# Side-chain replacements in a nanobody against a bacteriophage protein

Target, a bacteriophage protein: MYQYSFGNIDDDCDGPTIGGVEEFRSARWLIGRCGAEAFDAIEIGGLMFVNDGIAEPCTEPDDVPAFYSVYLHYADGHGHGVDCVGDFAAAERARAYAAQIRDAFGWPITIDRTPA

Starting nanobody, numbered sequentially along the chain: QVQLQESGGGLVQAGGSLRLSCTTSGFTSIIRAVSWFRQAPGEEREFVGAIPLRGGGTYYADSVKGRFTISRDNAKNTFYLQMNSLKTEDTAVYYCAALARLPGHYGLLGYWGQGTQVTVSS

Computed backbone of the complex, before any changes:
């Protein structure tokens, strides 16, 4: 069913990093459940804590990300918007995971809000 | 909102076993995963293990692999941490935490219990 594993939430982190959020990888499960044809793009964004463990996307130039997430975009007719497939303390790890998915499936990374 | 409450902590001799419970309530349908963490005095909080609700099996820190097992009782929204072959180094306050996301939502919701003390005596 799954061709490869993204699922080891302990390998790339020192434990919980940001308000108790653990790093997380779930692309294998989402793609396996929906099929590869369900998705057509990858997005990376920063998130910031706004209160009591709630995190919202960084959308303004002066927003300071606390961690980074990787999303898959649903293709037309397969769903709506995005689902998150990874949470990372470091931008470099989020980019590496997104690149893994891109290389495996050919979907472009159409949005990358990580720092240069 | 999601509320979590741990129970089952206590004093146990080294080599013994203990089972912790984490009961979830509120809007529990948005929970993506439940995780266990622990914190010993003067130490940073340490990841213990996690169970994703979308499948994918269970995940454990190296220090507890083979000794600790996470399981779930769907009927009661209760998650368990079974701790076997306990060592004095396992002494800590144990926390359960819920990681929640809505489909189609960019944000993250994190919820924590108050913790339960586990003390392993020699």
């Amino acid at each position: 069913m799954y061709q490869y594993s993204f699922g080891n939430i302990d390998d790339d982190c020192d434990g919980p990093t940001i308000g108790g959020v653990e790093e997380f990888r779930s692309a294998r499960w989402l793609i396996g459940r929906c099929g590869a044809e369900a998705f057509d793009a990858i997005e990376i964004g920063g998130l910031m804590f706004v209160n009591d463990g709630i995190a919202e996307p960084c959308t303004e130039p002066d927003d300071v990300p606390a961690f980074y997430s990787v999303y898959l975009h649903y293709a037309d007719g397969h769903g709506h918007g995005v689902d998150c497939v990874g949470d990372f303390a470091a931008a470099e790890r989020a980019r590496a995971y997104a690149a893994q998915i891109r290389d495996a499936f050919g979907w472009p990374i159409t949005i990358d809000r990580t720092p240069a | 909102q999601v509320q979590l409450q741990e129970s089952g902590g206590g004093l146990v001799q080294a080599g013994g076993s203990l089972r912790l419970s984490c009961t979830t309530s509120g809007f529990t349908s948005i929970i993506r995963a439940v995780s266990w963490f622990r914190q010993a005095p003067g130490e940073e909080r340490e990841f213990v293990g996690a169970i994703p609700l979308r499948g994918g099996g269970t995940y454990y820190a190296d220090s507890v692999k083979g000794r600790f097992t996470i399981s779930r009782d769907n009927a009661k929204n209760t998650f368990y941490l079974q701790m076997n072959s306990l060592k004095t180094e396992d002494t800590a306050v144990y926390y359960c935490a819920a990681l929640a996301r809505l489909p189609g939502h960019y944000g993250l919701l994190g919820y924590w219990g108050q913790g339960t003390q586990v003390t392993v005596s020699s």

All structures and binding outcomes described here were computational predictions, with none measured in the laboratory.

## G55A+Y106D

The first design made two replacements in the nanobody. Gly55 in CDR2 had no consistent target contact. Tyr106 in CDR3 lay against target Glu43, Pro57, Tyr71 and Val82, hydrogen-bonding to Glu43 and, through its backbone, to Tyr71.

The calculation disfavored the pair and gave no reliable binding arrangement. Exchanging a well-packed ring for a negative charge near a glutamate was the likely cause, although the two replacements were not separated.

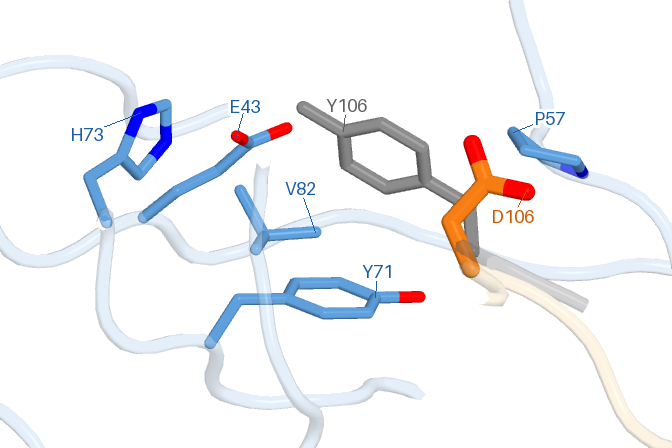
Y106D beside target Glu43, Pro57, Tyr71 and Val82, with the old side chain gray, the new one orange and target residues blue. Here and below, any dashes link polar atoms that lie close in one sampled model; a bond that most other predictions lack is treated as absent in the text.

## Y106W

Returning to the starting design, Y106W exchanged the tyrosine that bonded to target Glu43 for another aromatic residue. It was disfavored, and the nanobody could not be placed with confidence. Tryptophan is bulkier and lacks the hydroxyl, so the site probably required more than aromatic character.

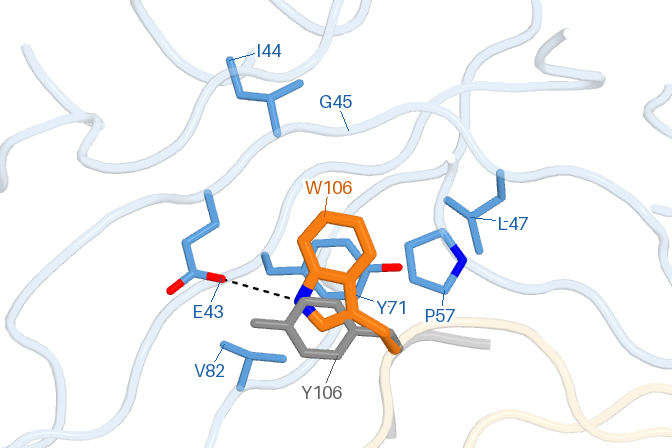
Y106W with target Glu43, Leu47, Pro57, Tyr71 and Val82.

## R101W

Arg101 in CDR3 hydrogen-bonded to target Ser69, rested against Cys84 and formed a salt bridge with Asp87, all on strands. Its replacement by tryptophan was disfavored relative to the starting design. No dependable complex emerged, but a rigid, neutral ring could presumably not reproduce arginine's charge pairing.

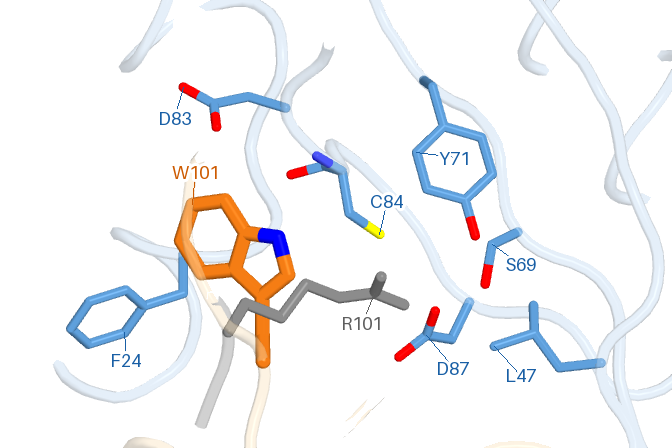
R101W among target Ser69, Cys84 and Asp87.

## R101F

R101F put a smaller ring in place of the same arginine, the partner of target Ser69 and Asp87. The calculation disfavored it, again leaving the binding geometry uncertain. With two ring sizes faring poorly, loss of the polar interactions seemed the likelier explanation.

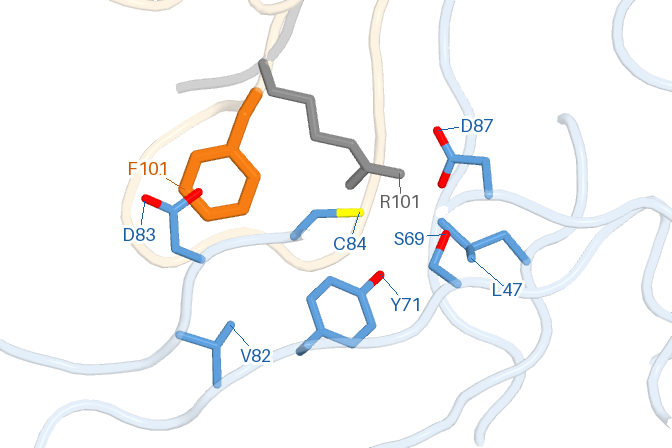
R101F near target Ser69, Tyr71, Cys84 and Asp87.

## R32M

Arg32 in CDR1 touched target Phe24, hydrogen-bonded to the Cys84 backbone and formed a salt bridge with Asp87. Methionine here was neither favored nor disfavored, and arginine stayed.

Met32 kept only the Phe24 contact, while the nanobody shifted and its Tyr59 gained a hydrogen bond to target Glu22. That bond may have offset the losses.

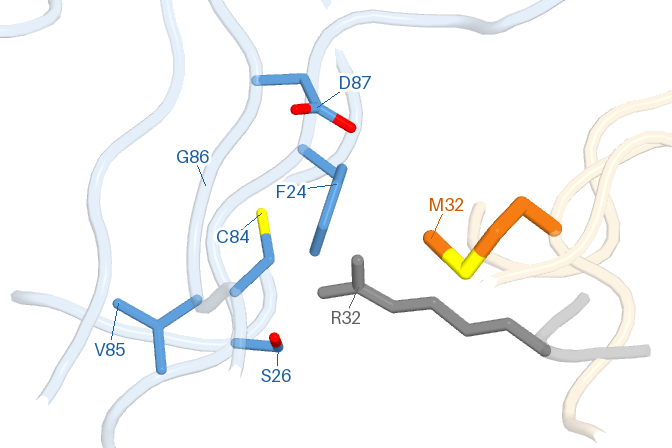
R32M with target Phe24, Cys84 and Asp87.

## L109K

L109K introduced a charge at a CDR3 position that had leaned on target Ile54. The calculation was indifferent, and the starting design remained the best so far. In a shifted complex, Lys109 merely grazed target Gly53 and Ile54, suggesting that the leucine's packing had contributed little.

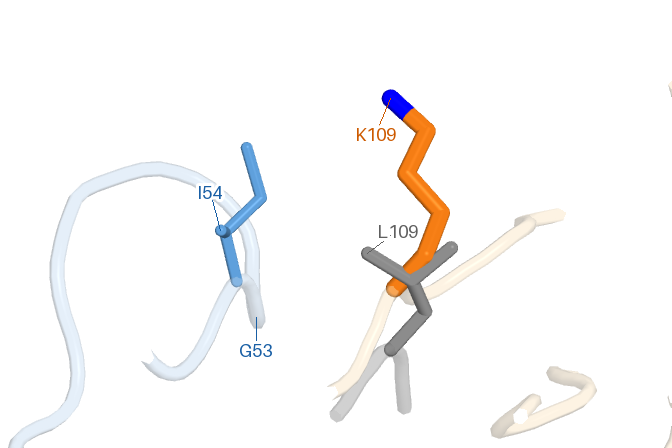
L109K beside target Gly53 and Ile54.

## Y106E

Y106E substituted glutamate for the ring nestled among target Glu43, Pro57, Tyr71 and Val82. This design was disfavored and yielded no trustworthy arrangement. As with aspartate, lost packing and repulsion from Glu43 were plausible causes.

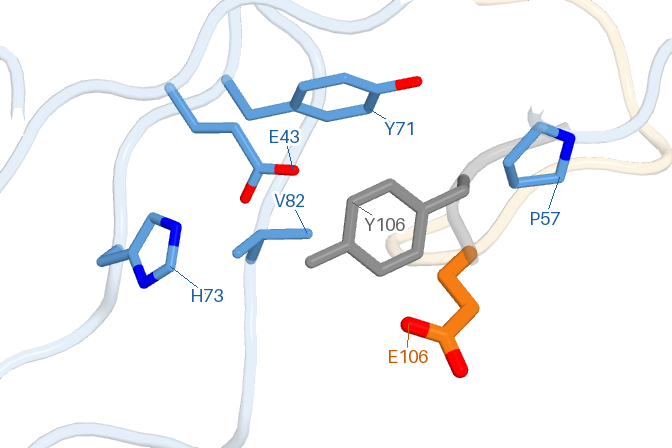
Y106E with target Glu43, Pro57, Tyr71 and Val82.

## L108F

Leu108 in CDR3 contacted target Val21 and Phe67 and shared a backbone hydrogen bond with Ala55. Phenylalanine at this position came out about level with the starting design and was not kept.

The nanobody moved, and the ring settled against target Ala55 and Asp87. The backbone bond survived, perhaps explaining why a different side chain was tolerated.

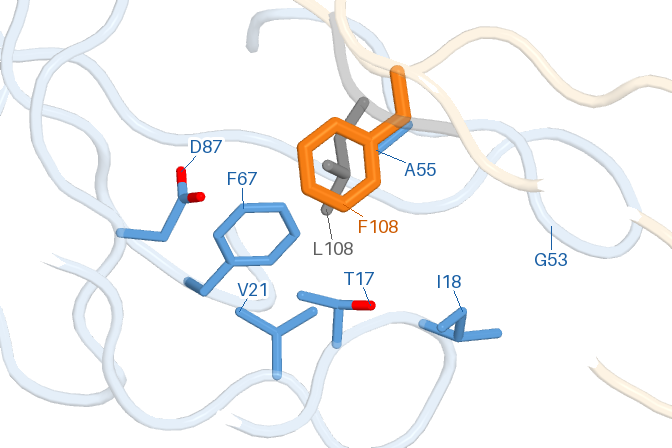
L108F near target Val21, Ala55, Phe67 and Asp87.

## L99F

L99F enlarged a CDR3 residue that had made no persistent target contact. The calculation strongly favored it, and it became the best design so far.

Phe99 only brushed target Gly19. The complex rearranged, with nanobody Arg32 losing its salt bridge to Asp87 and Leu108 its packing against Val21 and Phe67. These contacts did not explain the gain, though the ring may have helped shape CDR3.

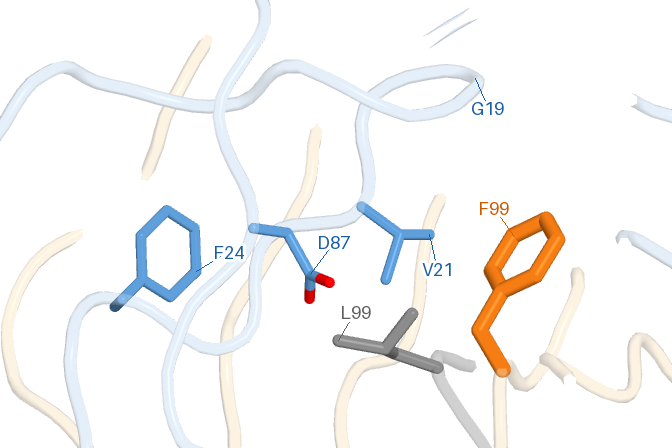
L99F with target Gly19, Val21, Phe24 and Asp87.

## Y106A

With L99F carried forward, Y106A removed the ring and hydroxyl that had engaged target Glu43 and its surroundings. The result was disfavored.

Ala106 still touched target Pro57 and Tyr71 and kept the backbone bond, but no longer reached Glu43 or Val82. Nanobody Arg32 regained its Asp87 salt bridge and Tyr59 met target Glu22, apparently without making up for the missing side chain.

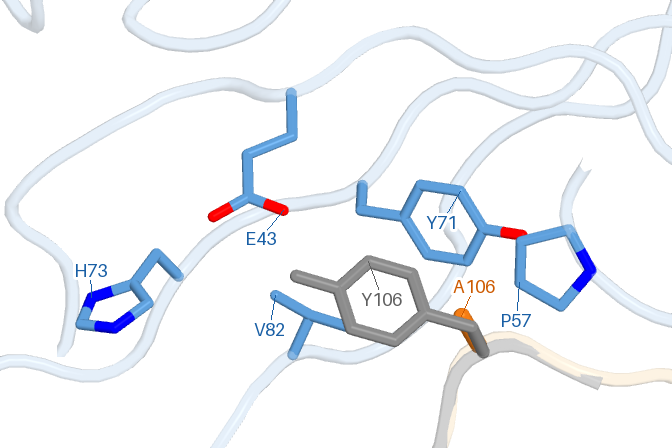
Y106A among target Glu43, Pro57, Tyr71 and Val82.

## Y59F+L109M

In the L99F design, Tyr59 of CDR2 lay against target Gly15 and Pro16, while Leu109 scarcely reached Gly53. Changing them to phenylalanine and methionine, respectively, was disfavored by the calculation.

Phe59 contacted target Cys13 and Glu22, Met109 rested on Ile54, and nanobody Arg32 again paired with Asp87. Losing the tyrosine hydroxyl beside an acidic loop may have mattered, but neither replacement was tested alone.

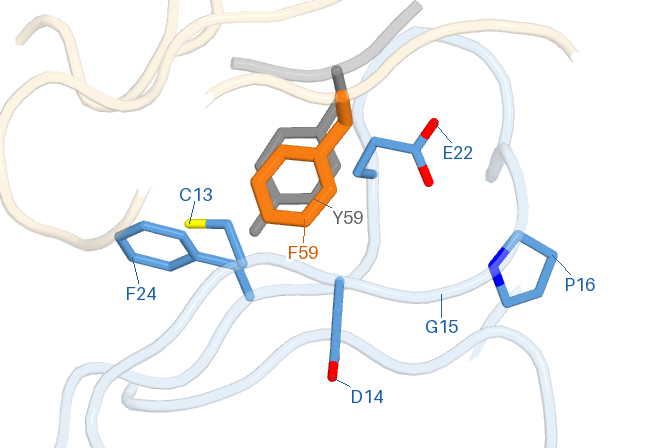
Y59F near target Cys13, Gly15, Pro16 and Glu22.

## G110I

Gly110 in CDR3 had held the target only through a backbone hydrogen bond with Gly53. Adding G110I to L99F was strongly favored, giving a new best design so far.

Ile110 preserved that bond and packed against target Phe49 and Gly53, probably covering nonpolar surface that glycine had left open. Elsewhere, nanobody Arg54 gained a salt bridge to Asp83 and Leu108 recovered its Phe67 contact, while nanobody Arg45 lost a salt bridge to Asp52.

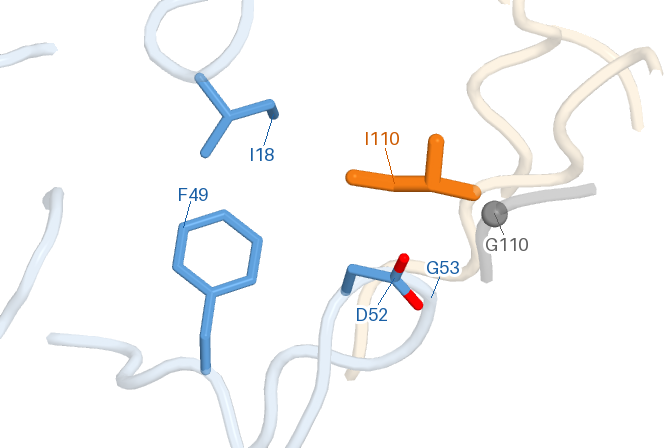
G110I beside target Phe49, Asp52 and Gly53.

## L53M+R54H

Two CDR2 neighbors were replaced in the L99F+G110I design. Leu53 had lightly touched target Trp29, and Arg54 had lain against Ser26 and Trp29 while pairing with Asp83. The calculation favored the combination, and both replacements were carried forward.

Met53 had no lasting target contact, whereas His54 both packed against Trp29 and hydrogen-bonded to it. Nanobody Arg32 also regained its bond to the Cys84 backbone. A compact polar ring may have suited this helical tryptophan, although the benefit could be assigned only to the pair.

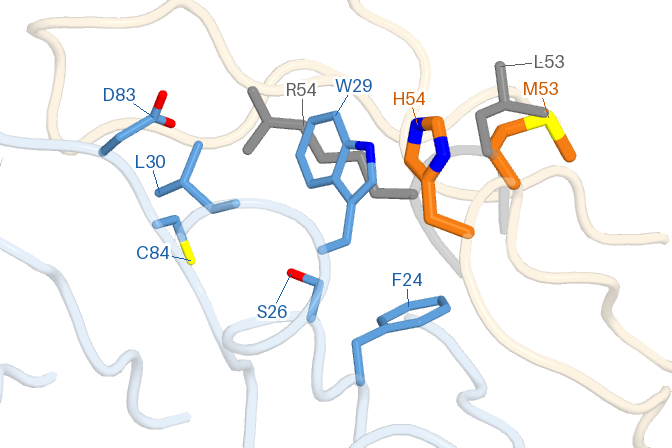
L53M+R54H with target Ser26, Trp29 and Asp83.

## F99I

In the best design so far, nanobody Phe99 had no stable target contact. Replacing it with isoleucine made no appreciable difference to the calculation, so phenylalanine stayed. Ile99 packed against target Gly19, and framework Phe47 reached target Gly20. An aromatic ring at position 99 thus appeared dispensable in this background.

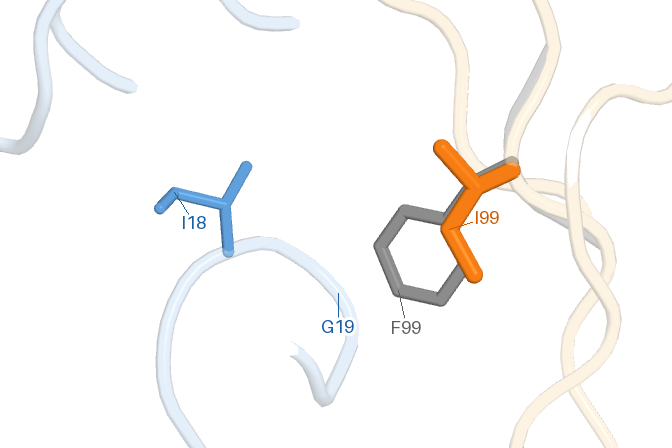
F99I beside target Ile18 and Gly19.

## G56Y

G56Y added a large side chain where CDR2 had just skimmed target Asp12. The calculation showed no preference, and glycine was retained. Tyr56 made only glancing contact with target Asp11 and Asp12, probably remaining mostly in solvent, while nanobody Phe47 picked up target Pro16.

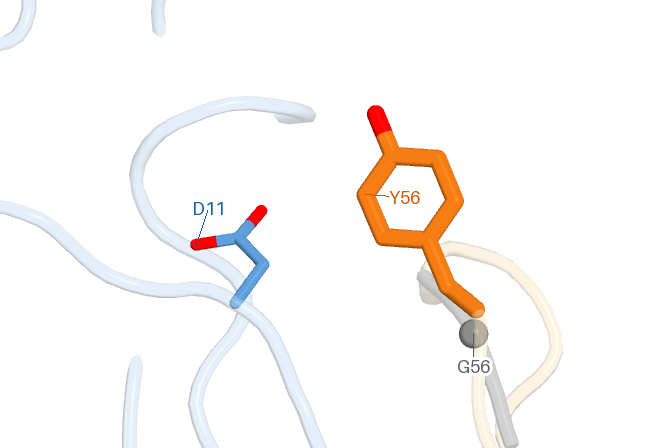
G56Y near target Asp11.

## H105R

His105 in CDR3, in marginal contact with target Tyr71 and Val82, was replaced by arginine. This design was neither favored nor disfavored and was set aside.

Arg105 touched the same residues just as lightly, suggesting a peripheral position. New contacts from nanobody Phe47, Tyr59 and Leu108 to target Pro16, Asp12 and Ile18, respectively, brought no evident advantage.

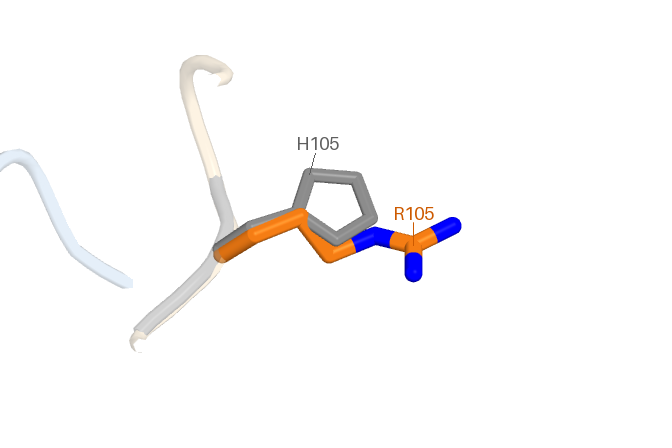
H105R, with no target residue close enough to be drawn.

## The resulting design and the target's preferences

The best design overall was L53M+R54H+L99F+G110I. It was strongly favored over the start, and its interface was predicted with confidence.

Final nanobody: QVQLQESGGGLVQAGGSLRLSCTTSGFTSIIRAVSWFRQAPGEEREFVGAIPMHGGGTYYADSVKGRFTISRDNAKNTFYLQMNSLKTEDTAVYYCAAFARLPGHYGLLIYWGQGTQVTVSS

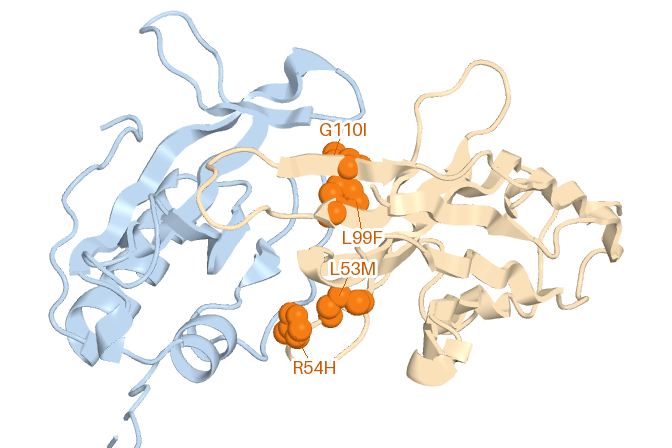
The final complex, with the target pale blue, the nanobody pale orange and the side chains of L53M+R54H+L99F+G110I as orange spheres.

The predictions favored a binder anchored to the target's strands through CDR3. Arg101 supplied a positive charge for target Asp87 and a hydrogen bond for Ser69, while Tyr106 bonded to Glu43 and fitted against Pro57, Tyr71 and Val82. The backbones of binder residues 104, 108 and 110 paired with target Val82, Ala55 and Gly53, and a hydrophobic isoleucine at 110 added packing against Phe49.

Around this core, the predictions favored Met53 with His54 near target Trp29, and phenylalanine over leucine at 99, where isoleucine later served about as well. Binder positions 32, 56, 105, 108 and 109 each tolerated the single replacement tried, without gain. The changes to avoid, by these predictions, were aromatic replacements of Arg101, acidic, smaller or bulkier replacements of Tyr106, and the combination Y59F+L109M.